User: What surface does this minibinder cover on its target, a BTB domain-containing protein from jawed vertebrates?

Target: MQYSHHCEHLLERLNKQREAGFLCDCTIEIGEFQFKAHRNVLASFSEYFGAIYRSTSENNVFLDQSQVKADGFQKLLEFIYTGTLNLDRDI

Starting binder: SEKTEENVKEVEEEIKKLEEVTGKKFPYAEEVLKIVEEDDEYADKVVLLVYLKVNLAVLIKAGGGKNDKGLLDWLKGVEKKLEEIVKLVN

The two are predicted to dock like this:
Amino acid sequence: MQYSHHCEHLLERLNKQREAGFLCDCTIEIGEFQFKAHRNVLASFSEYFGAIYRSTSENNVFLDQSQVKADGFQKLLEFIYTGTLNLDRDI
Amino acid sequence: SEKTEENVKEVEEEIKKLEEVTGKKFPYAEEVLKIVEEDDEYADKVVLLVYLKVNLAVLIKAGGGKNDKGLLDWLKGVEKKLEEIVKLVN
């Protein structure tokens, strides 16, 4: 028997932890911007991160700001943790 | 405005980067740029969607492509949403 909303509840709590920096063992750096996250969440969603964390125990991952825009990465991170895309952008 | 001009320039650069990364033409490039320049309601959303699309393409290429089904599914969703906005405005 599969309980309704179990996965959503877990991700919601993990997302609150991410926003607070609680138990975050990963920092993604893009230029001057830093994003804290949980490496197991990132690796479970994306093989790109899975490969990184299999090869290193370092907490910091550096992404080339000429290749990856921080605004876009913030939205990707939010999607990973919520399954939703919020297109409104503070400017 | 200066912000609109900056957004148009950045989107032009991101479209060029995407075409270099993927080897394919960016669909609806001219319509996308027109929305960024002229459409107050959708400009910011289109800018963000272009940034997302390019970021995903870069990460997929860096991670070996086909093996990243999560990023690929996300890319398809972003592409669909961008197409929907282009068709809605035109």

Advisor: The 90-residue binder covers a largely hydrophobic helical surface and the neighbouring loops, mainly using its third and fourth helices and the loop between them. All structures and binding effects here are computed predictions, not measurements. Each mutant is compared with the template, the best design so far, which is initially your starting binder.

User: What does K to R at position 3 do?

Advisor: The predicted effect is neutral. Neither side chain, here in helix 1, keeps in contact with the target.

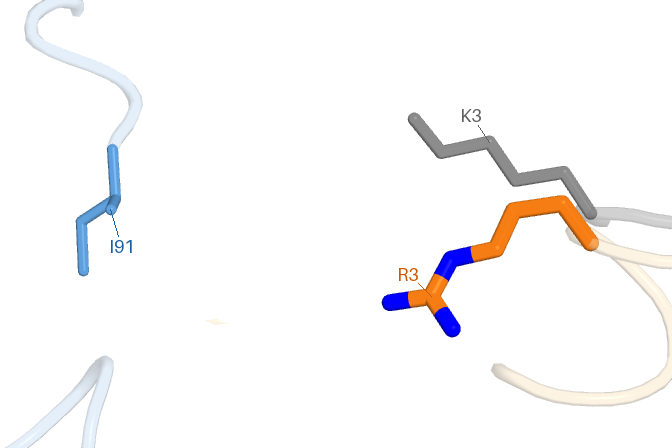
K to R at position 3 with target I91; old side chains are gray, new ones orange and target residues blue. These views use one predicted model apiece and draw its polar contacts as dashes; some don't hold up in repeat predictions, and the text doesn't count them.

User: And K to E at position 3?

Advisor: It is predicted to be harmless. Glutamate also makes no lasting contact, and binder K81 loses touch with target L87 at no evident cost.

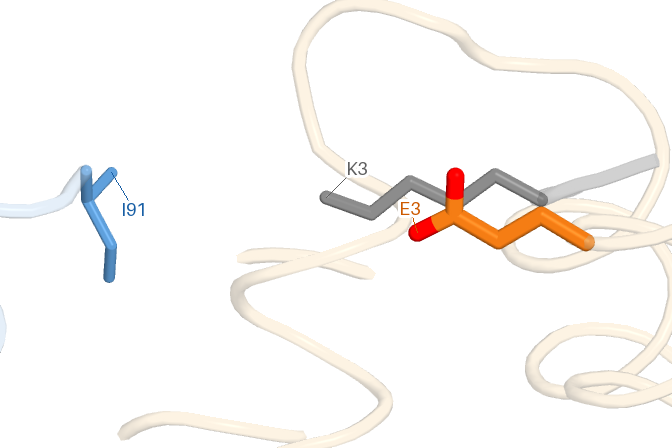
K to E at position 3, with target I91.

User: What about Y to N at position 51?

Advisor: The mutant ranks about level. Tyrosine in helix 3 rests against target K69, while asparagine has no stable partner, and binder L56 leaves target L76. Both contacts seem dispensable.

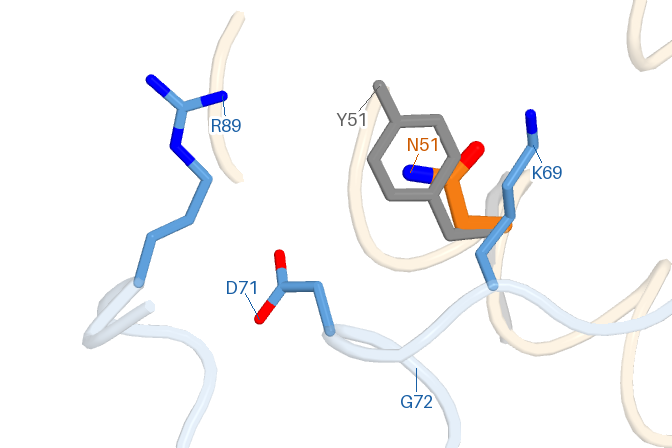
Y to N at position 51, with target K69 and D71.

User: D to T at position 68?

Advisor: The predicted effect is strongly negative. This loop aspartate hydrogen-bonds to target S46 and the backbone of E47 and Y48. With threonine, the binder cannot be placed reliably. A neutral, branched side chain probably cannot reproduce the carboxylate's network.

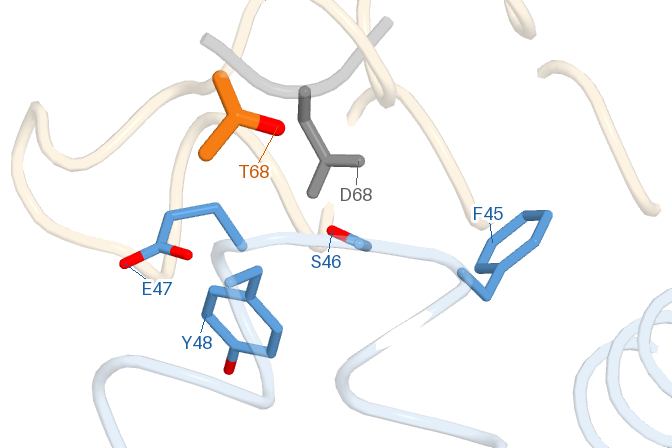
D to T at position 68, with target S46, E47 and Y48.

User: How does L to F at position 71 fare?

Advisor: Its rank is essentially unchanged. Leucine in helix 4 lies against target S46 and L76. Phenylalanine keeps both and adds target F45 and F49, while binder L56 loses target L76. The ring apparently fits without net benefit.

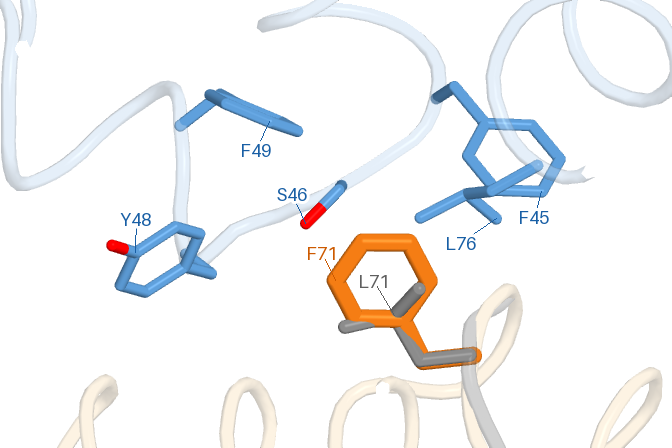
L to F at position 71, with target F45, S46, F49 and L76.

User: K to Q at position 45?

Advisor: This change is predicted to be harmless. Glutamine, like lysine, leans from helix 3 onto target L87, so that contact does not appear to need a charge.

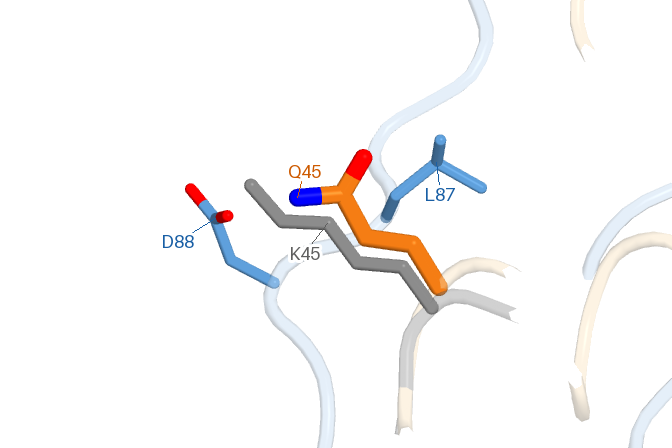
K to Q at position 45, with target L87 and D88.

User: What happens with N to W at position 55?

Advisor: It ranks far lower. Asparagine in helix 3 nestles against target V68, K69 and G72 and hydrogen-bonds to the K69 backbone. The mutant yields no trustworthy complex; tryptophan is probably too bulky for this close polar fit.

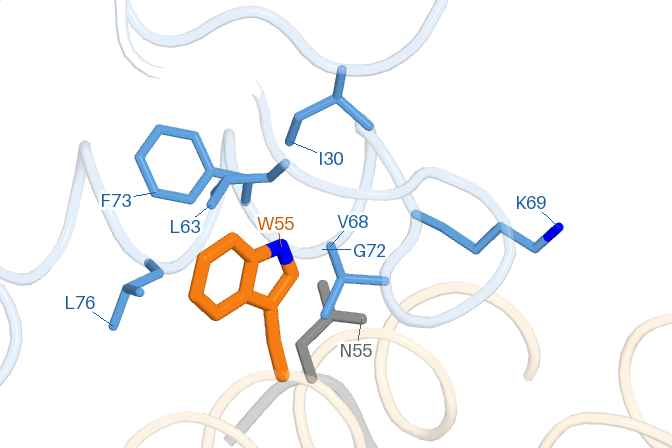
N to W at position 55, with target V68, K69 and G72.

User: K to N at position 17?

Advisor: The change is predicted to be harmful. Lysine extends from helix 1 along target Q67 and hydrogen-bonds to the backbone of target S66. Asparagine may be too short to do so, though the mutant's placement is uncertain.

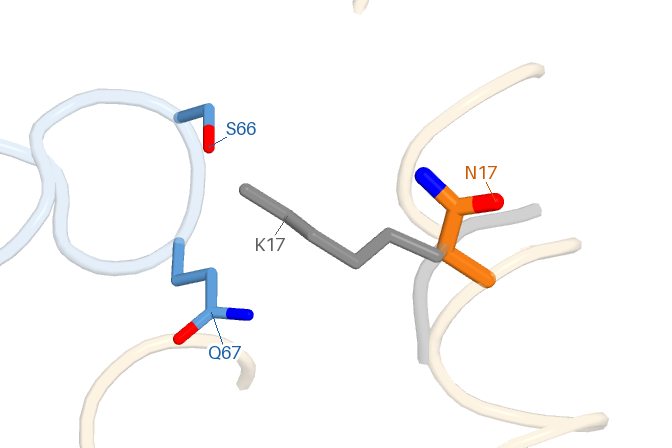
K to N at position 17, with target S66 and Q67.

User: And E to H at position 14?

Advisor: The predicted effect is negative. Glutamate in helix 1 lies against target K69, where opposite charges plausibly help. Histidine lacks that negative charge and leaves the binding arrangement unresolved.

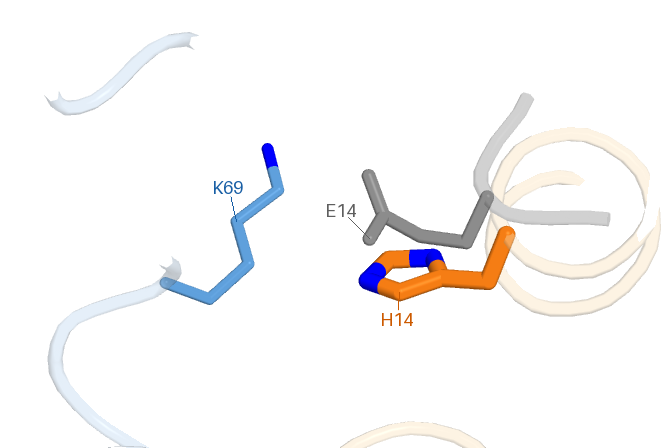
E to H at position 14, with target K69.

User: V to Y at position 47?

Advisor: This mutant ranks lower. Valine in helix 3 has no persistent target contact, and the mutant has no dependable placement, so contacts do not explain the drop. A large ring might disturb the binder's own packing.

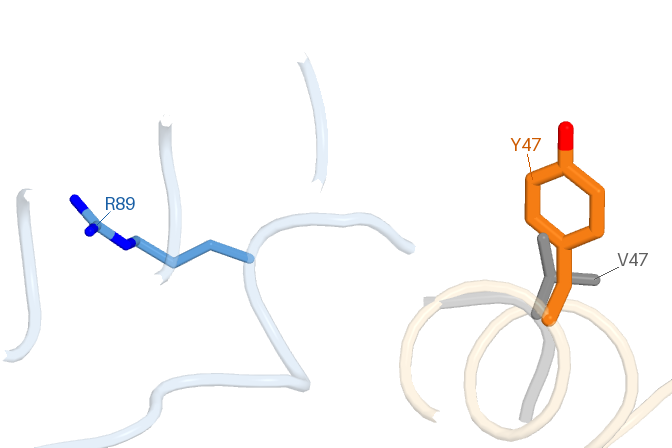
V to Y at position 47, with target R89.

User: What does Y to L at position 51 do?

Advisor: Its predicted effect is neutral. Where tyrosine rests on target K69, leucine only grazes K69 and D71, and binder K17 ends up near the similarly charged K69. As with asparagine, the ring seems unnecessary.

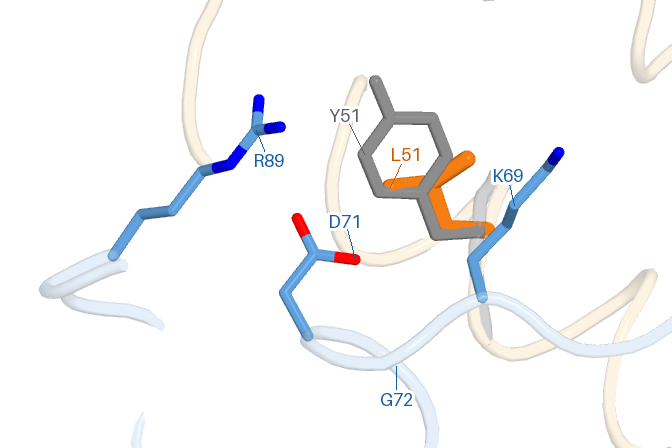
Y to L at position 51, with target K69 and D71.

User: N to L at position 67?

Advisor: It ranks alongside the template. Either residue in this loop merely brushes target E47, presumably leaving little for a hydrophobic side chain to gain.

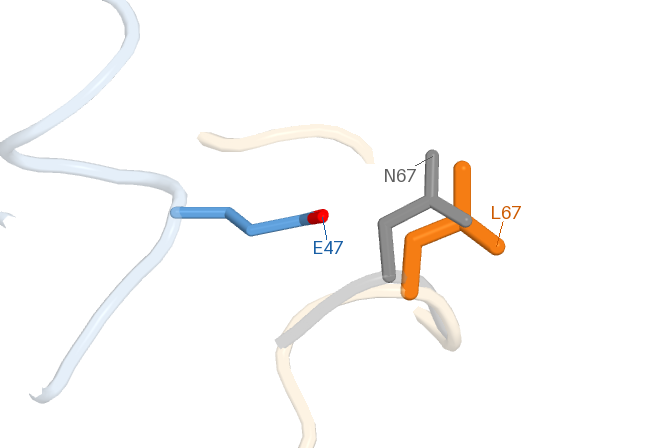
N to L at position 67, with target E47.

User: How about E to D at position 14?

Advisor: It is predicted to be very harmful. Glutamate touches target K69, whereas aspartate gives no reliable complex despite keeping the charge. Together with histidine, this suggests that both reach and charge matter, although both replacements also favor helices less.

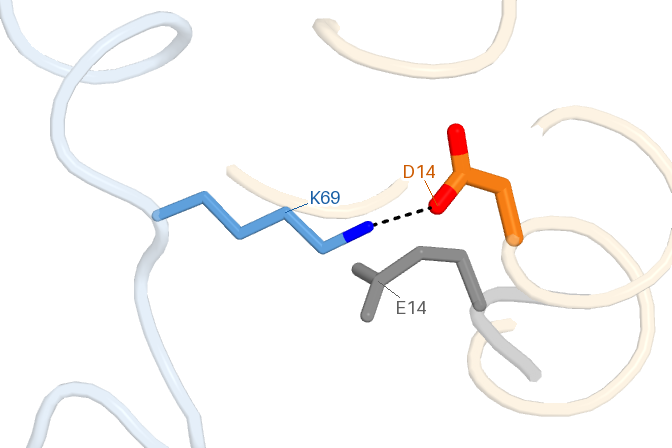
E to D at position 14, with target K69.

User: L to I at position 52?

Advisor: The predicted effect is strongly positive, and this mutant becomes the template. Leucine in helix 3 contacts target G72 and L85; isoleucine contacts G72 and K75. Binder L71 gains target F45, and binder W74 trades target L85 for K75, while binder L56 and V58 lose target L76 and Q67, respectively. Branching nearer the backbone may seat the helices better.

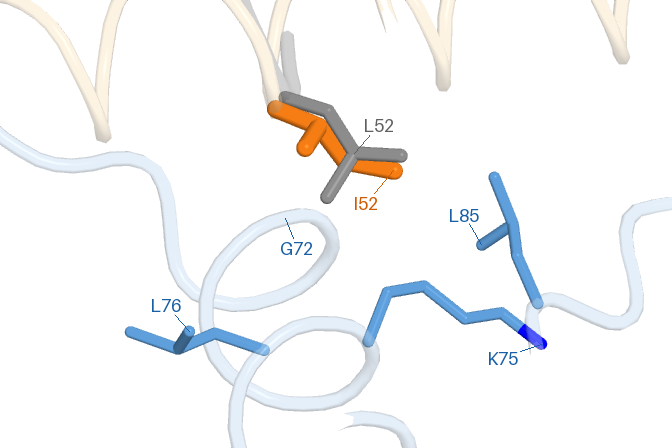
L to I at position 52, with target G72, K75 and L85.

User: K to M at position 45?

Advisor: The mutant ranks lower. In the template, now carrying I52, lysine touches target L87 and forms a salt bridge with target D88. Methionine keeps only the L87 contact, so the lost bridge is the likely cost, even though binder V58 regains target Q67. The starting design, which tolerates glutamine, lacks that bridge.

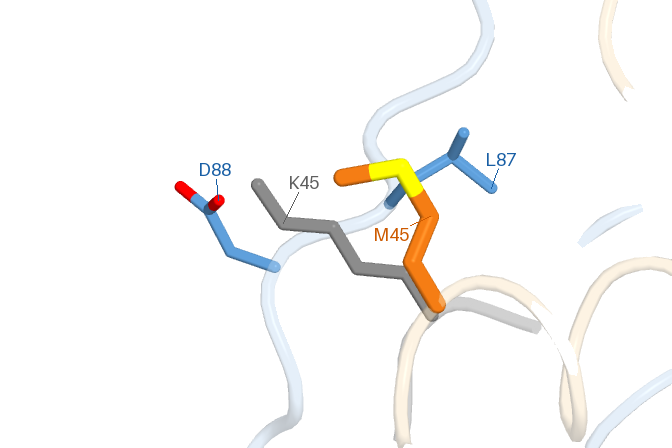
K to M at position 45, with target L87 and D88.

User: What about G to L at position 70?

Advisor: The predicted effect is strongly negative. Glycine in helix 4 skims target F45, and leucine presses against it. Binder D68 loses its hydrogen bonds to target S46 and the Y48 backbone, and binder L71 loses target L76. The added bulk seems to wedge the surfaces apart.

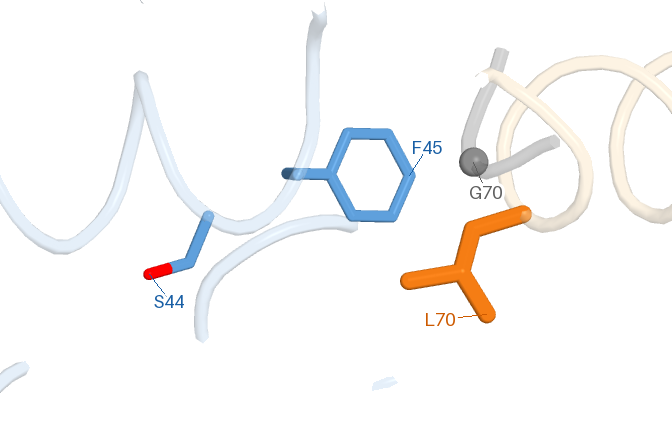
G to L at position 70, with target S44 and F45.

User: D to E at position 68?

Advisor: This ranks far lower. Glutamate still hydrogen-bonds to target S46 and the Y48 backbone, but loses the bond to the E47 backbone. Taken with threonine, it suggests that the site needs a carboxylate at aspartate's reach.

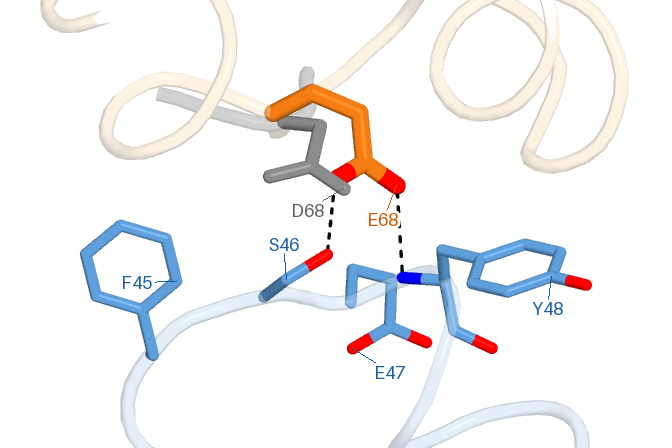
D to E at position 68, with target S46, E47 and Y48.

User: And G to V at position 70?

Advisor: It is predicted to be very harmful. Valine meets target F45 more fully than glycine does, but binder D68 loses its bond to the target Y48 backbone, and binder L71 and W74 lose target L76 and K75, respectively. Even this smaller side chain appears to crowd the site.

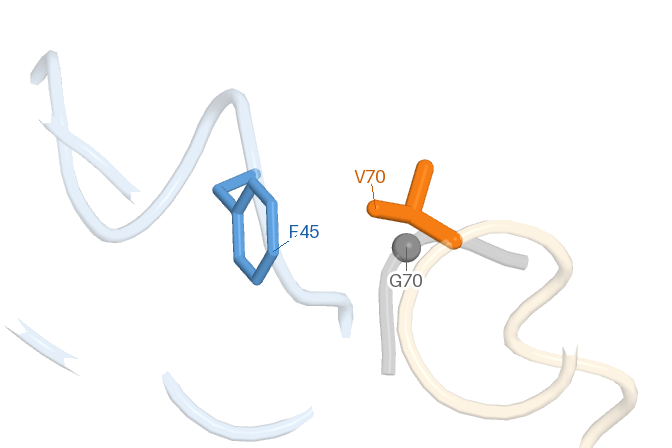
G to V at position 70, with target F45.

User: W to F at position 74?

Advisor: The change is predicted to be helpful and joins the template. Tryptophan in helix 4 contacts target K75, L76 and F79. Phenylalanine keeps L76 and F79 and exchanges K75 for L85, while binder L56 regains target L76. The smaller, nonpolar ring probably settles better into this hydrophobic patch.

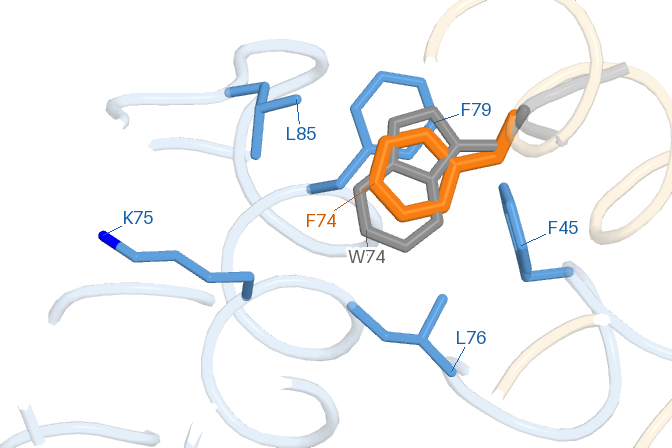
W to F at position 74, with target K75, L76, F79 and L85.

User: Which design ranks highest overall?

Advisor: The one combining L to I at position 52 with W to F at position 74. It ranks far higher than the start, and its interface is predicted with confidence.

Its sequence: SEKTEENVKEVEEEIKKLEEVTGKKFPYAEEVLKIVEEDDEYADKVVLLVYIKVNLAVLIKAGGGKNDKGLLDFLKGVEKKLEEIVKLVN

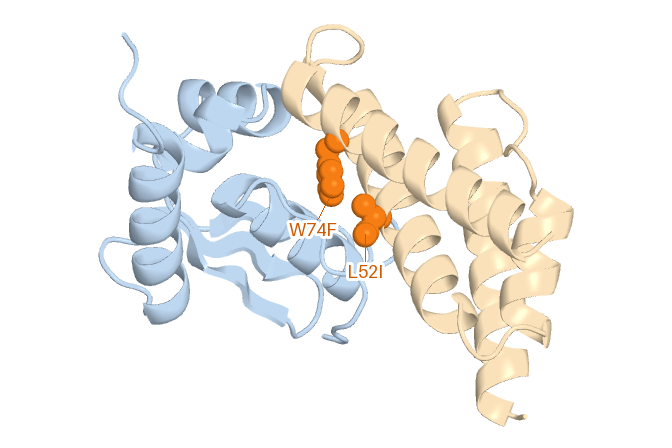
The final complex, with the target pale blue, the binder pale orange and the changed side chains, I52 and F74, as orange spheres.

User: What does this target want from a binder?

Advisor: The predictions favor a well-fitted hydrophobic centre: binder I52 against target G72 and K75, binder F74 against target L76, F79 and L85, and leucine or phenylalanine at binder position 71.

Around it, they favor polar side chains of particular lengths. Binder D68 bonds to target S46 and the adjoining backbone, binder N55 to the backbone of target K69, and binder K17 to that of target S66 and Q67. Binder E14 lies against target K69, and binder K45 pairs with target D88.

Binder positions 3, 51 and 67 tolerate the changes tried. The predictions argue against adding bulk at binder G70, N55 or V47, shortening K17, removing the charge of K45 once its salt bridge forms, and treating aspartate and glutamate as interchangeable at positions 14 and 68.